Scientist: The target is ribosome-binding factor A from Chloroflexota: MPMTVRQQRVAELLFQELSVLIANELADPRLSMVQVTQVNVSRDLRNVSVYVSHDDNSVSKREMLQGLRNAAPYLRRQIAERSLLRAVPELSFHYDDSPERAARVDALLRQIAAERAASASGHSNTGHSTGGHAAPPQVQ

The starting design is a 68-residue minibinder: QRTPSQEEVDREYERRYAGATEEEAWRAYRRLRRRYRASRRPSYELLLMLMVAALAYFRAEQRRRAAQ

Where do they meet?

Colleague: The structures are computed rather than measured, so every effect on binding is a prediction. Binder helices 2 and 3 cover a helical patch around target F15 and V20, with helix 2 also reaching the strand at V34 to T37. Polar contacts line the edges. From here on, mutated residues are the binder's, and the partners they touch are the target's.

Scientist: What do Y36->L and Q62->P do?

Colleague: Y36 in helix 2 rests on V20 and N24 and hydrogen-bonds to N24 and E25; Q62 in helix 3 bonds to Q8. The variant ranks far worse. The binder shifts, L36 only grazes Q16, and P62 has no steady partner. Losing the ring or putting proline in a helix could each be responsible.

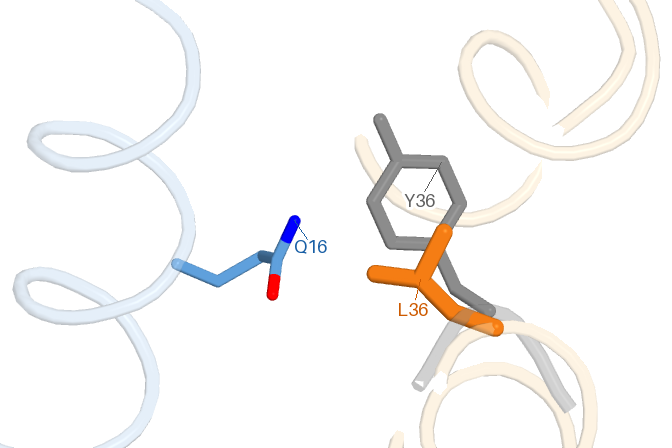
Y36->L near target Q16, with the old side chain gray, the new one orange and the target blue. Here and below, any dashes link polar atoms that lie close in one sampled model; some don't hold up in repeat predictions, and the text doesn't count them.

Scientist: And L47->Y with F58->L?

Colleague: In helix 3, L47 touches V20 and F58 covers A11, E12 and F15. The pair is predicted to weaken binding greatly. No reliable pose emerges, so there are no new contacts to read, but leucine may cover that patch less fully.

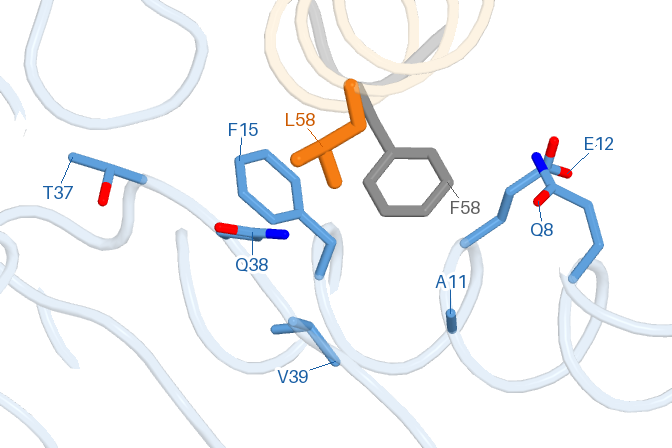
F58->L beside target A11, E12 and F15.

Scientist: What about E22->G, R37->V and F58->I?

Colleague: In helix 2, E22 has no steady partner and R37 lies against A23, S32 and M33; F58 covers its patch around F15. This ranks far worse, with no dependable placement. The ring is lost again, though glycine may also loosen helix 2.

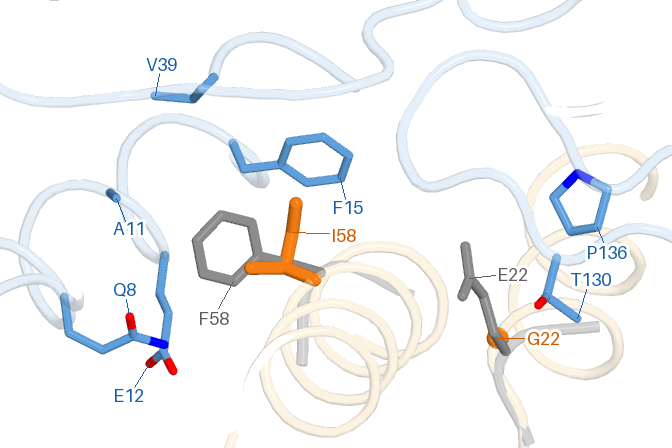
F58->I and E22->G, with target A11, E12 and F15 among the residues shown.

Scientist: L50->F alone?

Colleague: L50 in helix 3 leans on V20. The mutation is expected to hurt badly, and the docking becomes uncertain. Perhaps this design cannot accommodate the extra bulk.

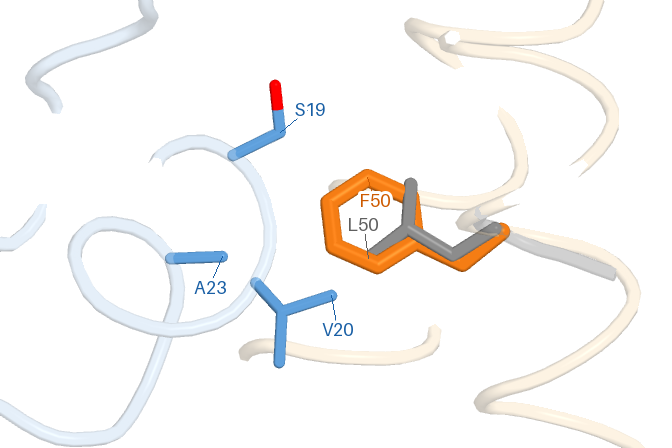
L50->F beside target S19, V20 and A23.

Scientist: How about T3->E, R37->K and L47->T?

Colleague: T3, in the N-terminal loop, brushes E17 and R82; R37 touches A23, S32 and M33, and L47 touches V20. The variant ranks better and becomes the incumbent, the design that later mutations build on. E3 forms a salt bridge with R82, K37 keeps only S32, and T47 just grazes V20. Binder Q6 also gains contact with L13. The bridge plausibly outweighs repulsion from nearby target E17, but no mutation is isolated.

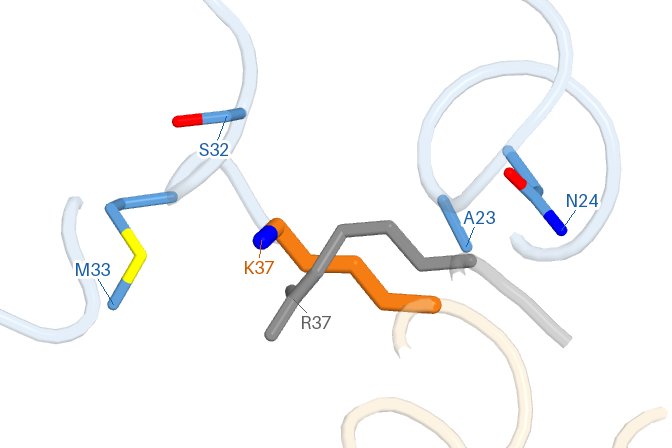
R37->K beside target A23, S32 and M33.

Scientist: What does R59->A do?

Colleague: R59 in helix 3 forms a salt bridge with E12, close to the like-charged target R9. The variant is much less likely to bind, by the model. It finds no convincing pose, suggesting that the bridge and its packing matter more than the repulsion.

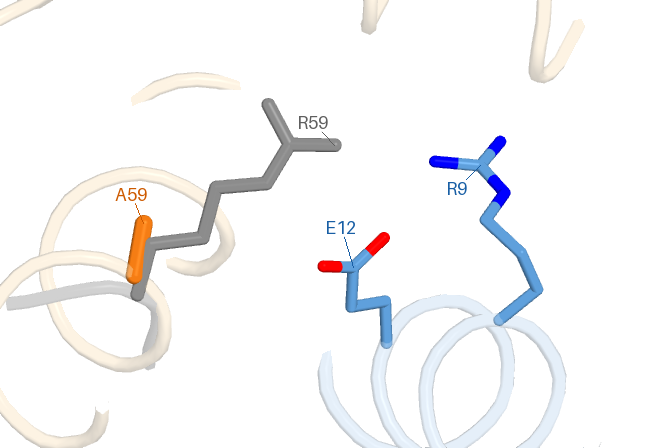
R59->A beside target R9 and E12.

Scientist: Y29->F with M51->V?

Colleague: Y29 in helix 2 sits on F15 and S19, hydrogen-bonding to S19 and the V36 backbone. M51 in helix 3 touches Q16 and V20. This ranks far worse, with placement unresolved. Phenylalanine lacks the hydroxyl, and valine is shorter and less suited to helices, but the pair cannot separate those effects.

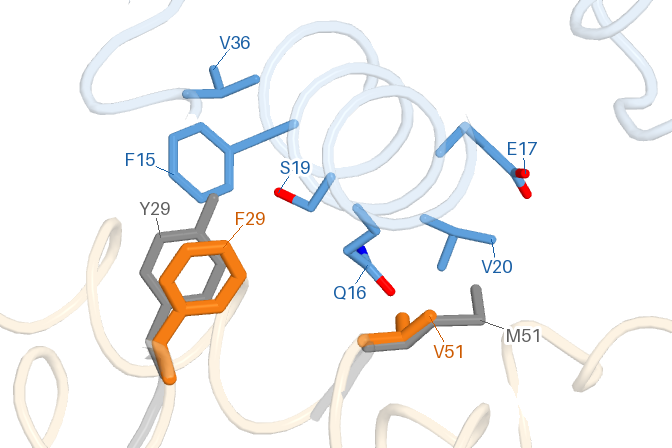
Y29->F and M51->V near target F15, Q16, S19, V20 and V36.

Scientist: E22->D and A54->E?

Colleague: In the incumbent, E22 pairs with R104, and A54 in helix 3 nestles against F15 and Q16. These mutations are predicted to weaken binding sharply. The pose is unreliable; my guess is that a charged glutamate fits poorly in alanine's small space.

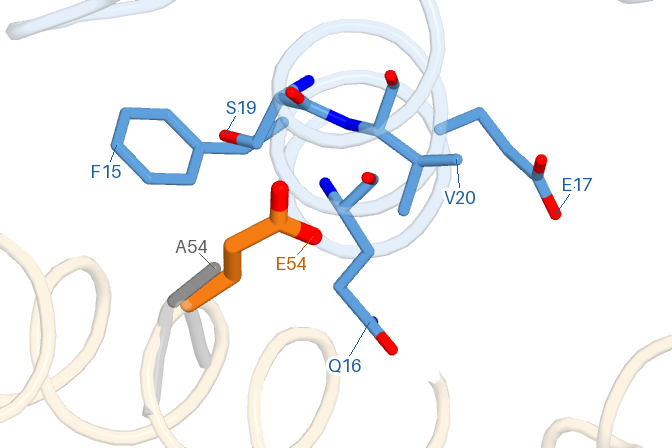
A54->E beside target F15 and Q16.

Scientist: What happens with R64->E?

Colleague: R64 in helix 3 lies near another positive charge, target R101. The reversal ranks far worse and yields no trustworthy pose. Simple charge pairing would suggest the opposite, so the contacts do not explain it.

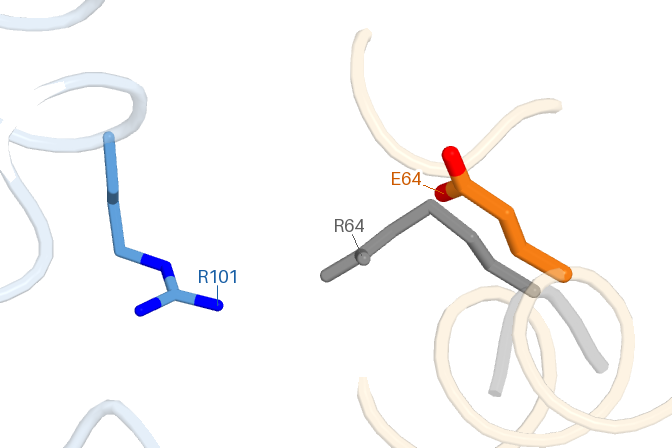
R64->E near target R101.

Scientist: And T47->V with E61->K?

Colleague: T47 grazes V20, while E61 in helix 3 forms a salt bridge with R101. The pair is expected to hurt greatly. The binder has no clear placement, possibly because lysine turns that attraction into repulsion.

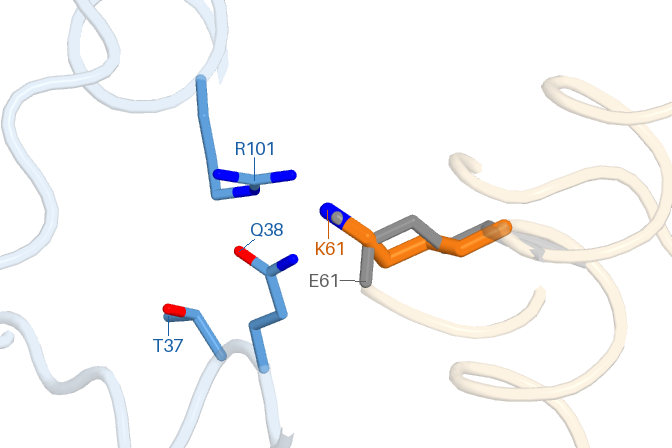
E61->K near target T37, Q38 and R101.

Scientist: Y29->F, K37->S and T47->E together?

Colleague: Y29 packs and hydrogen-bonds around S19, K37 touches S32, and T47 skims V20. The variant ranks far worse, without a settled pose. A charge beside hydrophobic V20 or a shorter residue 37 might be costly.

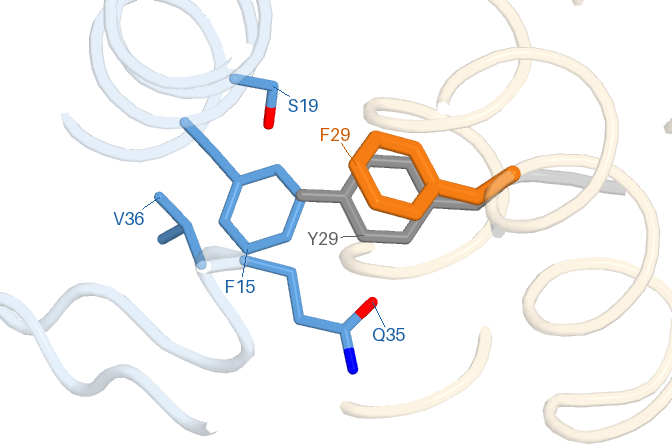
Y29->F beside target F15, S19, Q35 and V36.

Scientist: What about R33->Q and P42->I?

Colleague: R33 in helix 2 hydrogen-bonds to the S32 and V34 backbones and lies along Q35. P42, in a loop, brushes N24. Binding becomes much less likely, by the model, and the docking is uncertain. Glutamine may fall short of those backbones, or the loop may need proline's rigidity.

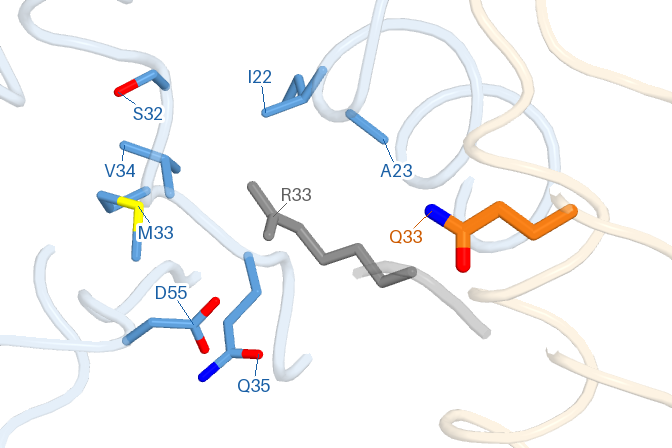
R33->Q beside target S32, V34 and Q35.

Scientist: T47->Y by itself?

Colleague: T47 makes only glancing contact with V20. Tyrosine ranks far worse, with no credible pose. Both variants with tyrosine here fare badly, which suggests little room for a large ring.

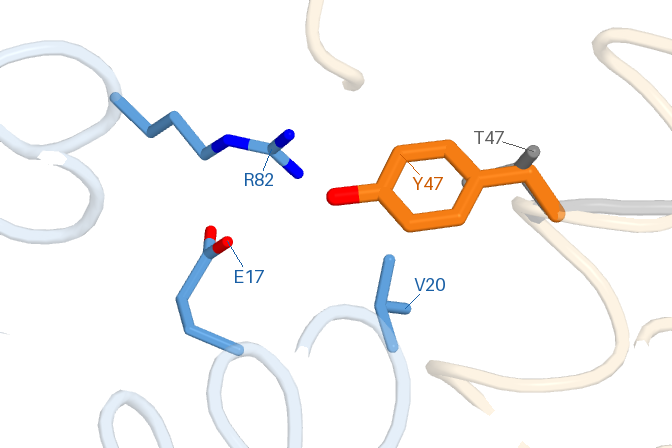
T47->Y near target E17, V20 and R82.

Scientist: How about E23->A with E61->H?

Colleague: E23 in helix 2 has no steady partner, and E61 pairs with R101. The change is predicted to strengthen binding, and both mutations join the incumbent. Binder A23 still has no partner, while H61 trades the bridge for packing against Q38. Binder R33 gains contact with target A23, and binder A54 loses Q16. The bridge seems dispensable, though the gain could come from histidine's packing or alanine's preference for helices.

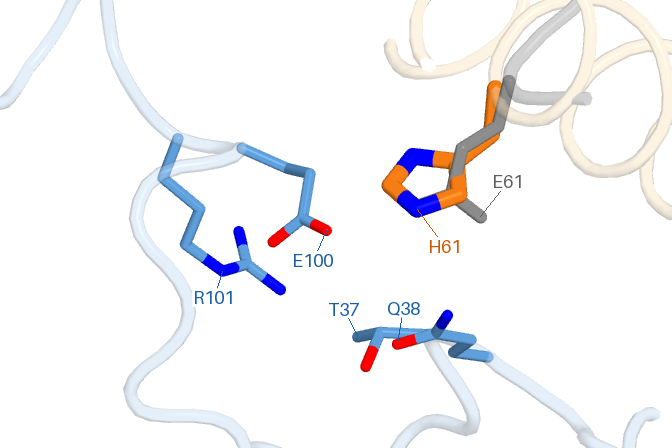
E61->H near target Q38 and R101.

Scientist: S5->P and K37->A?

Colleague: S5, in the N-terminal loop, has no lasting contact; K37 rests on S32. This ranks far worse. Neither new residue holds the target, the binder moves, and its Q6 leaves L13. Position 37 may need a long side chain, or proline may redirect the loop.

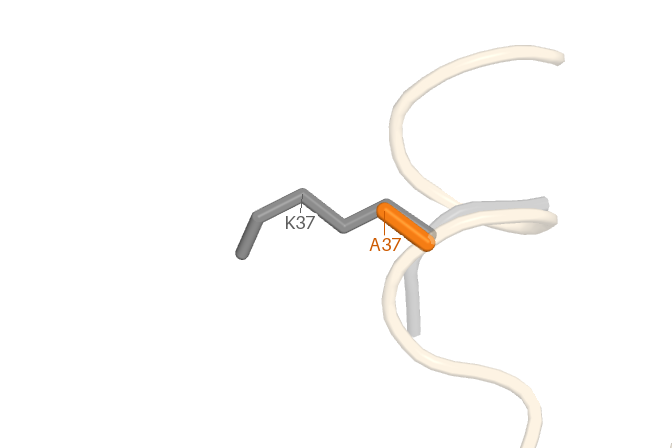
K37->A, with no target residue near enough to draw.

Scientist: What does L50->F do in this incumbent?

Colleague: L50 still touches V20. Here the mutation ranks better and is carried forward. The pose shifts and F50 spans S19, V20 and A23. Binder A54 regains Q16, while binder R33 loses target A23. Broader packing probably helps, but the same mutation ranks far worse in the starting design, so the benefit seems to depend on the intervening changes.

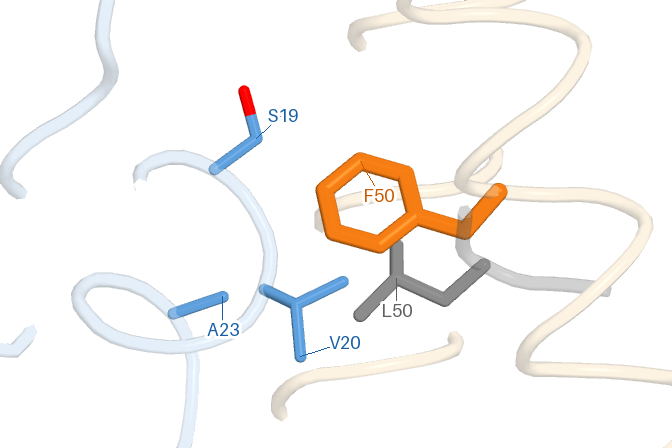
L50->F beside target S19, V20 and A23.

Scientist: And Y29->F alone?

Colleague: Y29 touches F15 and S19 and bonds to S19 and the V36 backbone. Predicted binding is about unchanged, so the incumbent stays. F29 keeps the packing without the hydrogen bonds, suggesting that the ring does most of the work. Binder K37 moves from S32 to target A23, and binder E3 loses its R82 bridge, so that bridge may not be essential either.

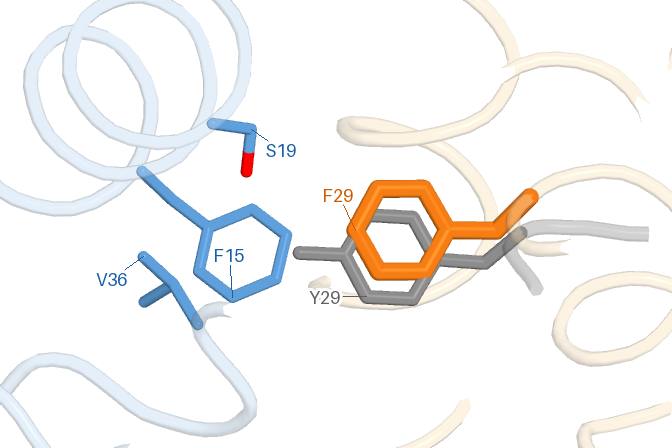
Y29->F beside target F15, S19 and V36.

Scientist: L55->I with Y57->W?

Colleague: In helix 3, L55 touches E12 and Q16, and Y57 touches F15 and T37. The pair is expected to hurt. I55 keeps the same partners, while W57 keeps F15 and bonds to the T37 backbone. Binder M51 gains Q16, but A54 loses it, and R33 loses its bond to S32. The new shapes may disturb their neighbors' fit.

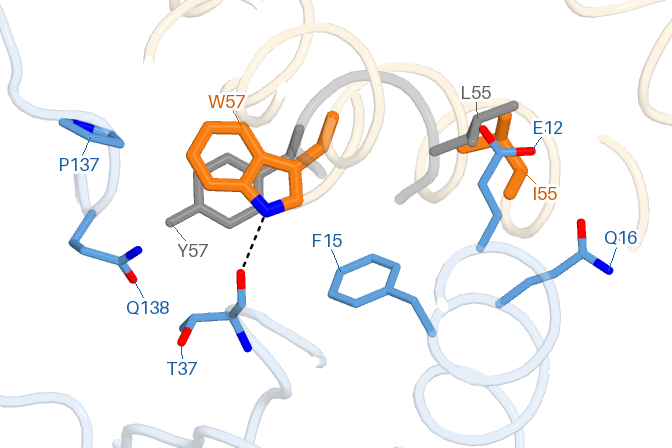
Y57->W and L55->I near target E12, F15, Q16 and T37.

Scientist: Which design comes out best overall?

Colleague: The one carrying T3->E, E23->A, R37->K, L47->T, L50->F and E61->H. It ranks far better than the start and has a confidently predicted interface: QREPSQEEVDREYERRYAGATEAEAWRAYRRLRRRYKASRRPSYELTLMFMVAALAYFRAHQRRRAAQ

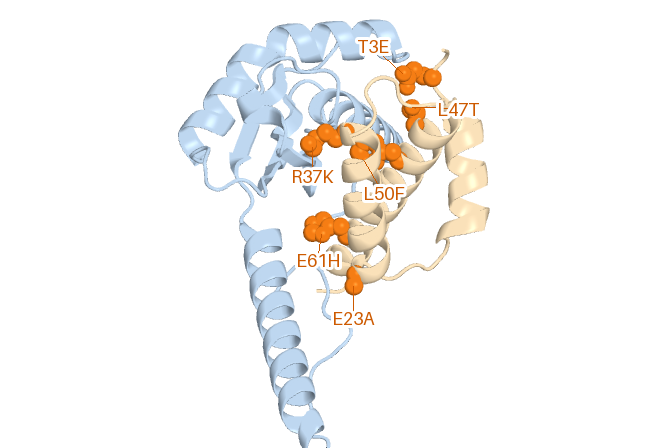
The final complex, with the target pale blue, the binder pale orange and the changed side chains as orange spheres.

Scientist: So what does this target want from a binder?

Colleague: The predictions favor aromatic packing along its helix: binder positions 29, 57 and 58 around target F15, and 36 and 50 around V20 and A23, though F50 helps only in the later background. At the edges, they favor binder R59 against target E12 and keeping R64, for unclear reasons. Combined mutations suggest, less firmly, a small residue at 54, arginine at 33 to reach the target backbone, a long side chain at 37, glutamate at 3 and histidine at 61. They argue against tyrosine at 47 and, tentatively, against lysine at 61 or glycine and proline within the helices.